User: The starting design is a nanobody with this sequence: EVQLVESGGRLVRTGGSLRLSCAASGRTSNINVMGWFRQAPGKEREVVAAINVRTGKTWHADFVKGRFTISRDNAKNTVYLQMNSLKPEDTAVYYCAAATYDPETGEWSDYWGQGTQVTVSS

Its target is a 4Fe-4S ferredoxin from the Patescibacteria group: MPDFKPKIFQQGDRQAVVFHGLCKGCGLCILRCPKKAISFSKDDVGIYHTPTVVINLQKCQQCGLCEIICPDSAILIKK

In silico complex, binder last:
Amino acid sequence: MPDFKPKIFQQGDRQAVVFHGLCKGCGLCILRCPKKAISFSKDDVGIYHTPTVVINLQKCQQCGLCEIICPDSAILIKK
Amino acid sequence: EVQLVESGGRLVRTGGSLRLSCAASGRTSNINVMGWFRQAPGKEREVVAAINVRTGKTWHADFVKGRFTISRDNAKNTVYLQMNSLKPEDTAVYYCAAATYDPETGEWSDYWGQGTQVTVSS
């Protein structure tokens, strides 16, 4: 039975999370990230067999733009 | 910590409409995303729709787009699934689920309701 938990990318208390089961693979978050912290996963696929994304918190500034722009509501930023 | 109770499932005819409800109780302030899943006999459970409870932004699976709508009433901690143009293929147990984030521990958890049966006759 599938769970309803995200993939977690974490540095200290900061998290960026991706609900891979909701991600349709559009790549908008990658294009728009001002720190270029987001890339397609090489190993993980979302709901439509497209690559999902990974988030590098060493580059991420926690701006929240990816959460706002994601059309699938698949990305949340936690501090 | 979070309890979810679905209601509203019943027998309806093809082309009919139905509204499912999911009431959340307990530590509902930790809920970040709520969703509807369904499981038909002999099939895997599949996501139908989801809503970000903070922003109100919604998501729907392509197989229900234009027919089903997820919505939320913040005052009641209740999520709905409005189901229109029902087909026999929509016959399933429908489950409400919530994804929670605990800021003290940094942990994500999921919680599930018991399910409500929807049956669509021809």
């Amino acid at each position: 039975m599938p769970d309803f938990k995200p993939k977690i990318f974490q540095q200290g208390d900061r998290q960026a999370v991706v609900f891979h089961g909701l991600c349709k693979g559009c790549g908008l978050c990658i294009l728009r990230c001002p720190k270029k912290a987001i890339s397609f996963s090489k190993d993980d696929v979302g709901i439509y067999h497209t690559p999902t994304v990974v988030i590098n918190l060493q580059k991420c500034q926690q701006c929240g733009l990816c959460e706002i722009i994601c059309p699938d509501s698949a990305i949340l930023i936690k501090k | 910590e979070v309890q979810l109770v679905e209601s509203g499932g019943r027998l309806v005819r093809t082309g009919g409409s139905l509204r499912l409800s999911c009431a959340a109780s307990g530590r509902t302030s930790n809920i970040n995303v709520m969703g509807w899943f369904r499981q038909a006999p002999g099939k895997e459970r599949e996501v139908v729709a989801a809503i970000n409870v903070r922003t109100g932004k919604t998501w729907h699976a392509d197989f229900v787009k234009g027919r089903f709508t997820i919505s939320r009433d913040n005052a009641k901690n209740t999520v709905y699934l409005q189901m229109n143009s029902l087909k026999p293929e929509d016959t399933a147990v429908y489950y409400c689920a919530a994804a929670t984030y605990d800021p003290e521990t940094g942990e994500w958890s999921d919680y599930w309701g018991q399910g409500t049966q929807v049956t669509v006759s021809s």

How does the binder sit?

Model: All structures and binding effects here are predictions, as none of these binders has been made or tested. Numbering runs sequentially along each chain, without an antibody scheme.

The binder's CDR1 and CDR3 cover a hydrophobic patch around target F4, F19 and L76. CDR2 lies against target L22, K24 and the stretch from E67 to S73. The framework also takes part, with binder F37 on target F4 and binder D62 forming a salt bridge with target K24. Each step is compared with the template, the best design so far.

User: What does M34F+G106H do?

Model: Binder M34 in CDR1 grazes target F4, while G106 in CDR3 makes a backbone hydrogen bond to target Q15. The pair ranks better and becomes the template. F34 still only grazes F4, whereas H106 keeps the bond and adds contact with target D13. That addition may explain the gain, though neither replacement is tried alone.

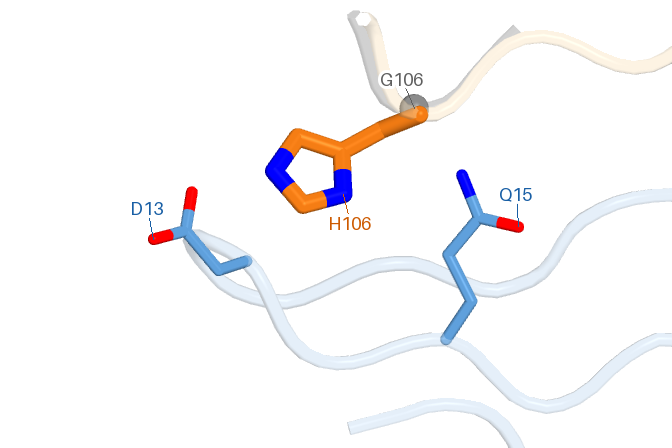
G106H is shown with target D13 and Q15, with the old side chain gray, the new one orange and target residues blue. Each close-up shows one of several predicted models, with close polar atoms joined by dashes; the text follows the consensus of the predictions, so the two can differ.

User: What about T55S+T58Y in CDR2?

Model: Binder T55 brushes target E67, and T58 brushes target P71 and S73. Computed binding goes down sharply. No reliable pose emerges, and such faint original contacts do not explain the loss.

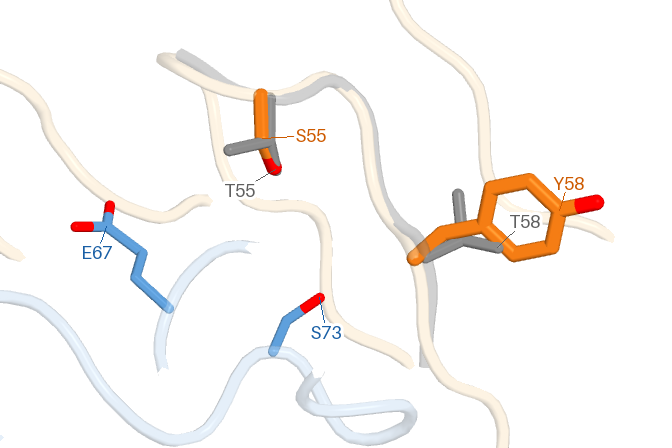
T55S+T58Y is laid onto the earlier pose beside target E67 and S73.

User: And N32K+V33A in CDR1?

Model: Binder N32 touches target L76 and hydrogen-bonds to target K78, while V33 rests on target F4, F19 and L76. This step ranks far worse, with no dependable placement. Lysine may repel K78 and alanine may leave the patch underfilled, but the effects cannot be separated.

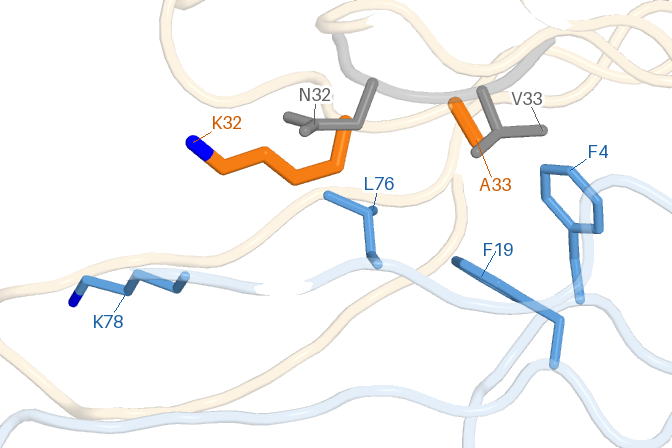
N32K+V33A appears with target F4, F19, L76 and K78.

User: How does D110F fare in CDR3?

Model: Binder D110 lies against target F4 and K5 and hydrogen-bonds to the F4 backbone, close to the like charge of target D3. Phenylalanine is predicted to weaken binding greatly, and the pose is uncertain. It removes the charge, but losing the hydrogen bond and adding bulk plausibly cost more.

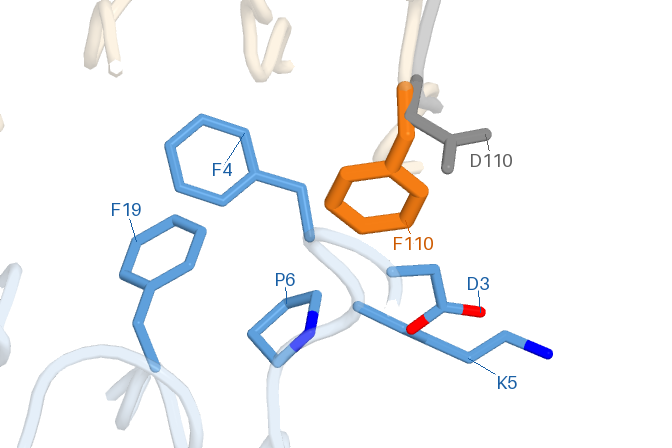
D110F is drawn with target D3, F4, K5, P6 and F19.

User: What happens with R54K+K57M in CDR2?

Model: Binder R54 forms a salt bridge with target E67. Binder K57 hydrogen-bonds to the backbone of target I68 and I69 and has a backbone bond to target S73. The variant is predicted to bind worse. K54 finds no stable partner, and M57 only skims target I68, C70 and S73. Lysine's shorter reach and methionine's lack of a side-chain donor could both contribute.

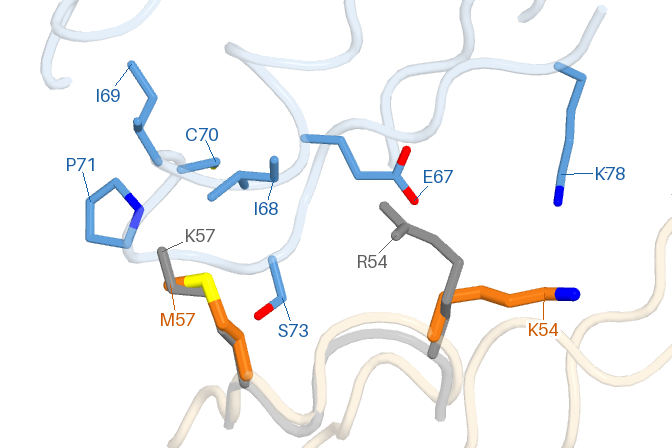
R54K+K57M is shown with target E67 through P71 and S73.

User: What does D110Q give?

Model: It replaces the binder aspartate that bonds to the target F4 backbone near D3. Computed binding falls steeply, leaving no clear pose. Glutamine is neutral and can hydrogen-bond, so polarity alone seems insufficient here.

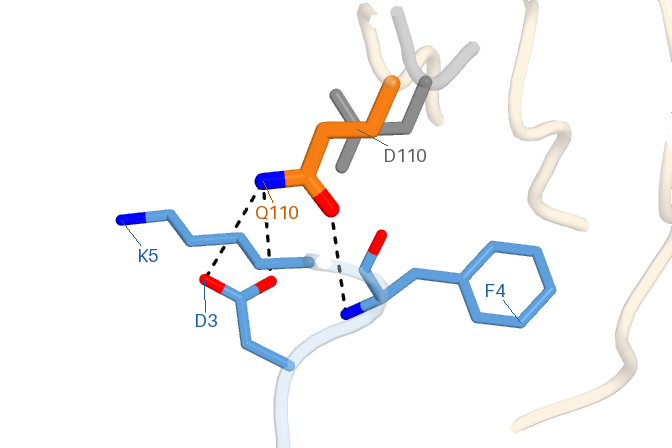
D110Q appears beside target D3, F4 and K5.

User: And V33A+D110E?

Model: Binder V33 covers target F4, F19 and L76, and D110 meets target F4 and K5. The combination ranks far worse and cannot be placed reliably. Glutamate keeps the charge but may be too long for the backbone bond, although the smaller residue at 33 could also be responsible.

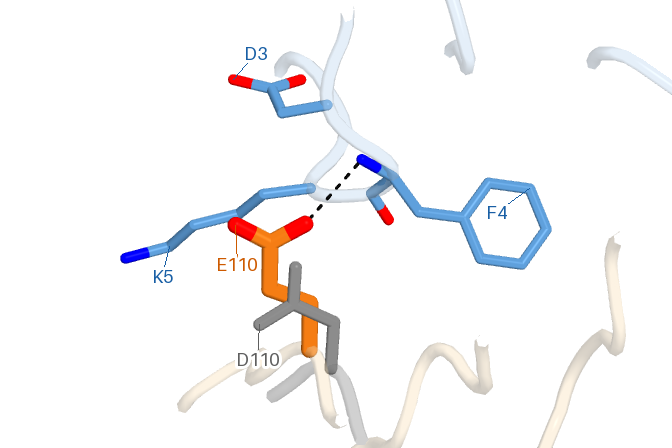
D110E is drawn with target D3, F4 and K5.

User: What about W108H in CDR3?

Model: Binder W108 spreads across target P6, I8, V17, F19 and K78 and hydrogen-bonds to target Q15. With histidine, the design is predicted to bind far worse. Its pose is unresolved, but a small polar ring probably cannot cover this broad, largely hydrophobic surface.

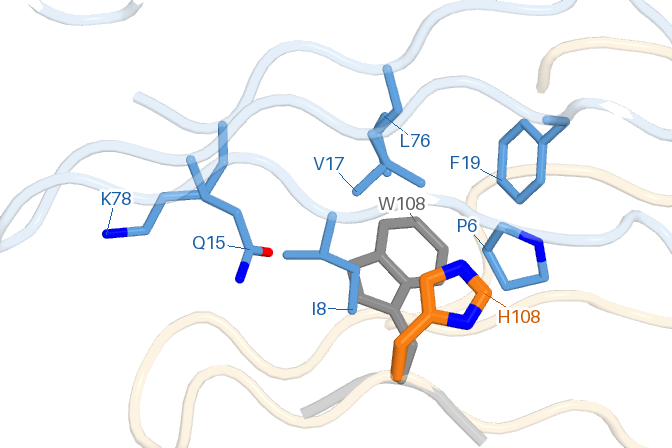
W108H is shown among target P6, I8, Q15, V17, F19 and K78.

User: How does T55N+A97D compare?

Model: Binder T55 just reaches target E67, while A97 in CDR3 sits against target F4. The step is predicted to weaken binding severely, and no trustworthy pose results. Burying a carboxylate against phenylalanine is a plausible cause, though N55 may share the blame.

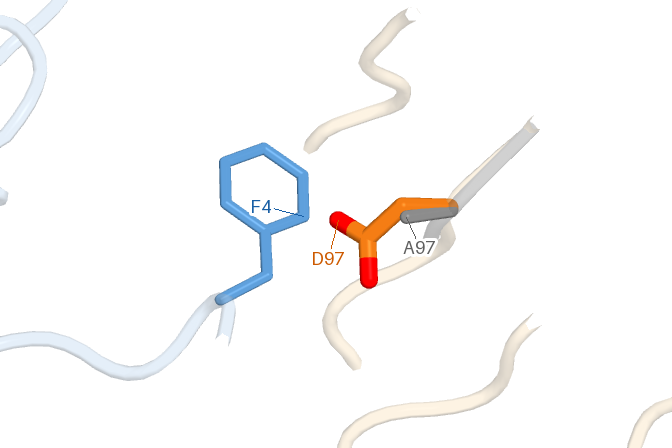
A97D is laid onto the earlier pose next to target F4.

User: What follows from F34M+A99E?

Model: Binder F34, which reverts to methionine, lightly touches target F4, and A99 in CDR3 rests on target F4 and F19. Computed binding drops a long way, with the placement in doubt. Glutamate probably fits poorly against two aromatic rings, but its effect is not isolated from the reversion.

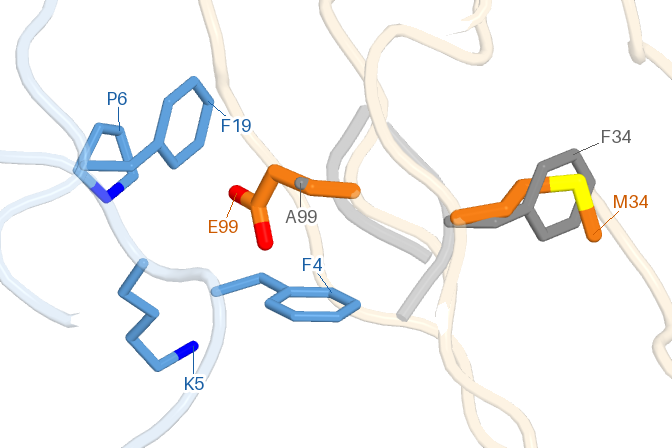
F34M+A99E appears with target F4, K5, P6 and F19.

User: And T55L?

Model: Binder T55 has only a glancing contact with target E67. Leucine ranks far better and joins M34F+G106H in the template. L55 now lies against E67, although binder K57 loses its backbone bond to target S73. The longer nonpolar side chain likely covers the carbon portion of the glutamate, since even charged residues offer surface for packing.

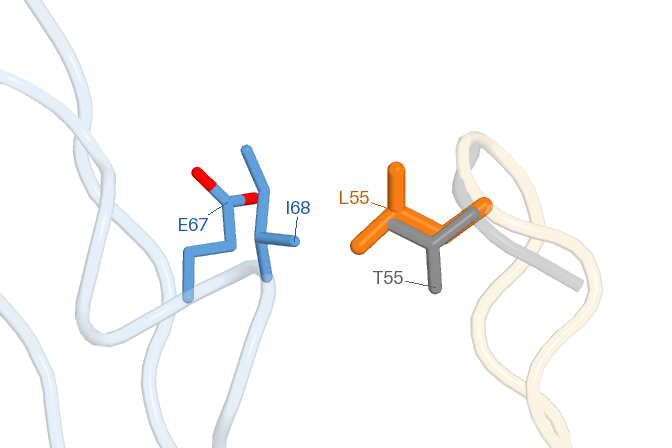
T55L is shown beside target E67 and I68.

User: What does Y101Q do in CDR3?

Model: Binder Y101 leans on target K78. The replacement is predicted to weaken binding. Q101 still touches K78 and gains a hydrogen bond to target Q15, but binder H106 loses one to target D13. The new bond apparently does not make up for that loss and the missing ring.

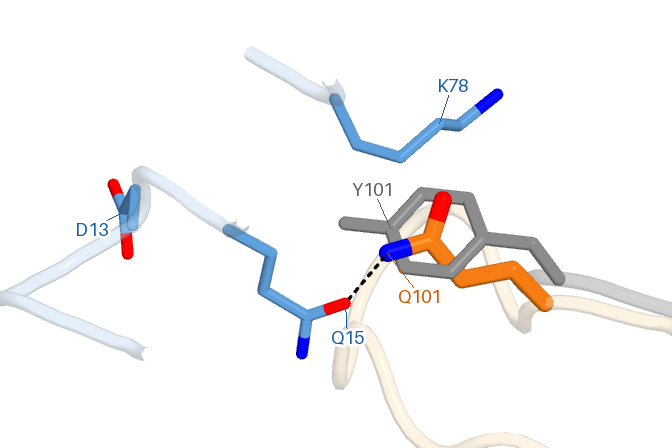
Y101Q is drawn with target D13, Q15 and K78.

User: What about N52K in CDR2?

Model: Binder N52 makes marginal contact with target S73 and L76. This variant ranks far worse and has no settled pose. A long, charged side chain may lack room there, though the contacts do not establish that.

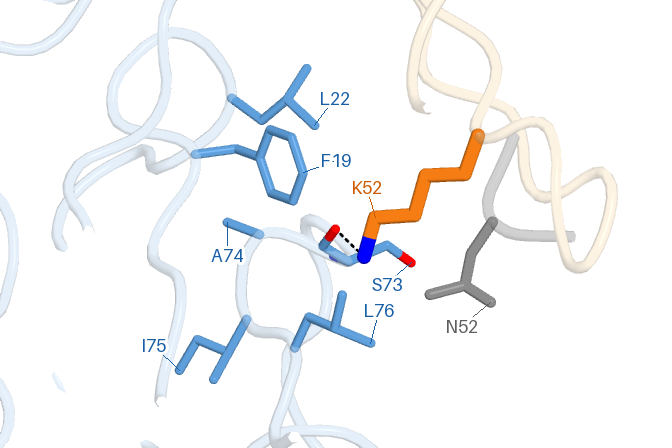
N52K appears with target F19, L22 and S73 through L76.

User: How does A50Y fare in the same loop?

Model: Binder A50 sits against target L22. Computed binding goes down heavily, without a credible pose. Tyrosine is probably too large for a space that suits a methyl group.

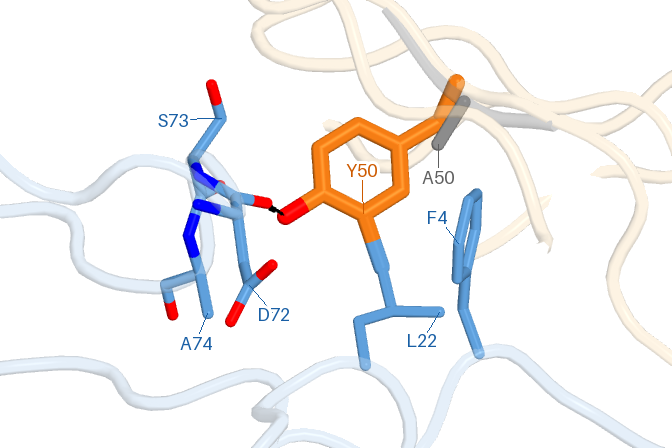
A50Y is shown with target F4, L22, D72, S73 and A74.

User: And G35S in CDR1?

Model: Binder G35 scarcely contacts target F4. The serine variant is predicted to bind far worse. It adopts a different pose, with S35 brushing target R32, which suggests that the original arrangement tolerates even a small side chain poorly here.

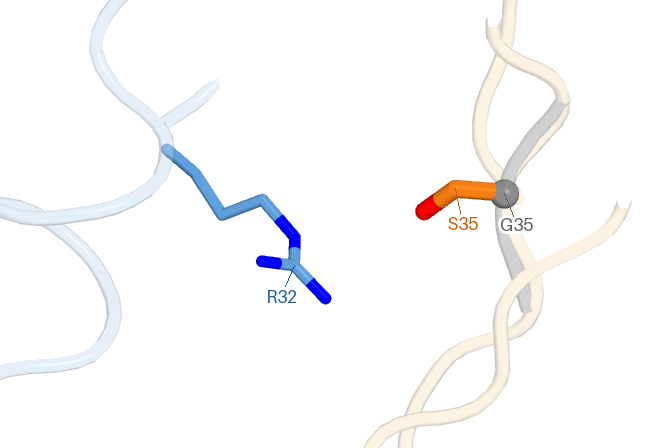
G35S is shown near target R32, with the old binder laid onto the new pose.

User: What does N32K+V33A do on the current template?

Model: Binder N32 still meets target L76 and K78, and V33 still covers target F4, F19 and L76. The pair again ranks far worse, with no reliable placement. Binder L55 evidently does not offset the suspected repulsion or lost packing.

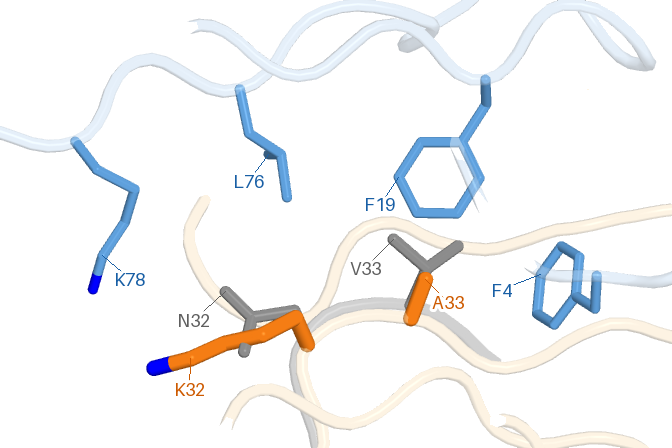
N32K+V33A is drawn beside target F4, F19, L76 and K78.

User: What happens with K57N?

Model: In this template, binder K57 hydrogen-bonds to the backbone of target I68 and C70. Asparagine is predicted to weaken binding greatly, leaving the pose unclear. Like methionine, it lacks the long, positively charged donor that seems to suit these carbonyls at the end of a target helix.

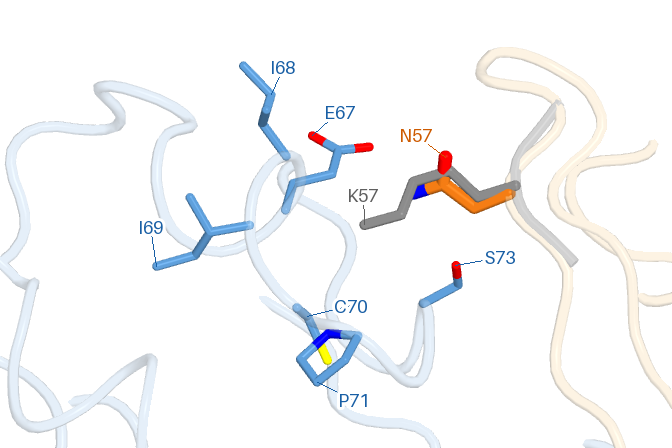
K57N is laid onto the earlier pose near target E67 through P71 and S73.

User: How about W108Y+D110E?

Model: Binder W108 spans the surface around target I8, V17 and F19, and D110 bonds to the target F4 backbone. Computed binding declines sharply, and no firm pose emerges. Aromatic character and charge are both preserved, so exact size and shape likely matter at one or both positions.

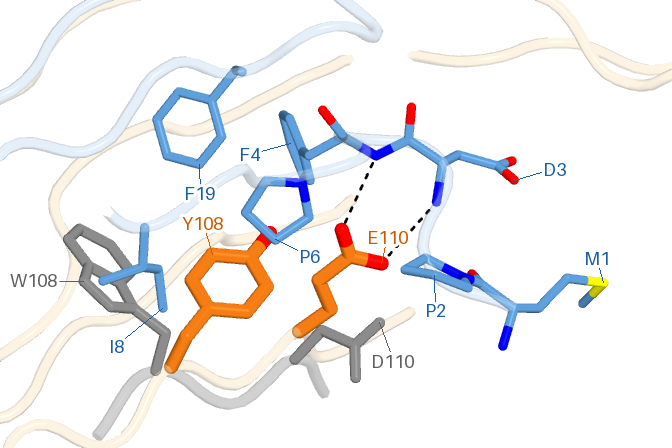
W108Y+D110E appears with target D3, F4, P6, I8 and F19.

User: And N32E?

Model: Binder N32 touches target L76 and hydrogen-bonds to target K78. The variant ranks about the same, so the template stays. E32 contacts both residues and forms a salt bridge with K78. The cost of stripping water from the charges may cancel their attraction.

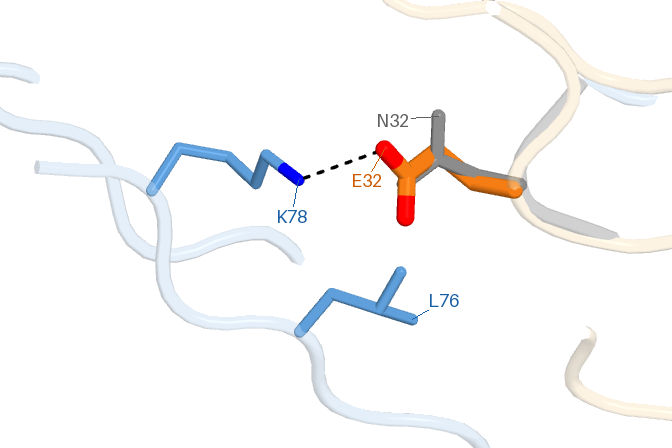
N32E is shown with target L76 and K78.

User: Which design is best overall?

Model: The one carrying M34F+G106H+T55L ranks far better than the start, and its interface is predicted with confidence.

Its sequence is: EVQLVESGGRLVRTGGSLRLSCAASGRTSNINVFGWFRQAPGKEREVVAAINVRLGKTWHADFVKGRFTISRDNAKNTVYLQMNSLKPEDTAVYYCAAATYDPETHEWSDYWGQGTQVTVSS

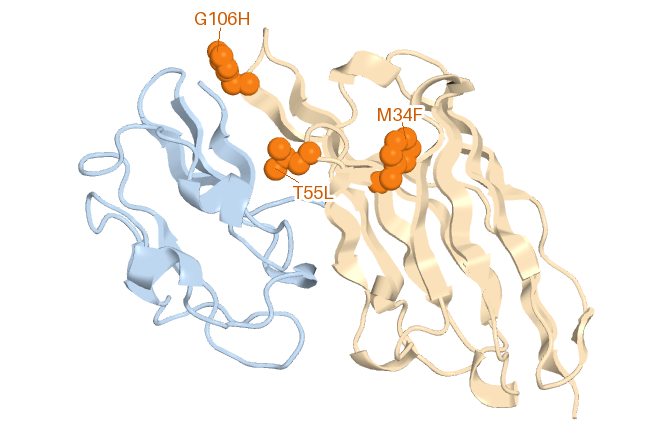
The whole final complex shows the target in pale blue and the binder in pale orange, with the side chains from M34F+G106H+T55L as orange spheres.

User: What does this target want from a binder?

Model: The predictions favor a close hydrophobic fit around target F4, F19 and L22. On the binder, that means a broad tryptophan at 108 and very small residues at 35 and 50. Binder V33, A97 and A99 also appear suited to this surface, though they change only in paired steps. Binder F37, W59 and D62 contribute contacts but are never varied.

Around that core, the predictions favor binder K57 for the target's helix-end carbonyls, D110 for the target F4 backbone and Y101 against target K78. Either asparagine or glutamate serves at binder position 32. Beside target E67, binder L55 gives the clearest computed gain, and R54 is probably worth keeping. Binder F34 and H106 are favored as a pair.

The predictions argue against adding bulk or charge to the snug core, shrinking binder W108, putting lysine at binder position 52, or replacing binder D110 merely because a like charge sits nearby.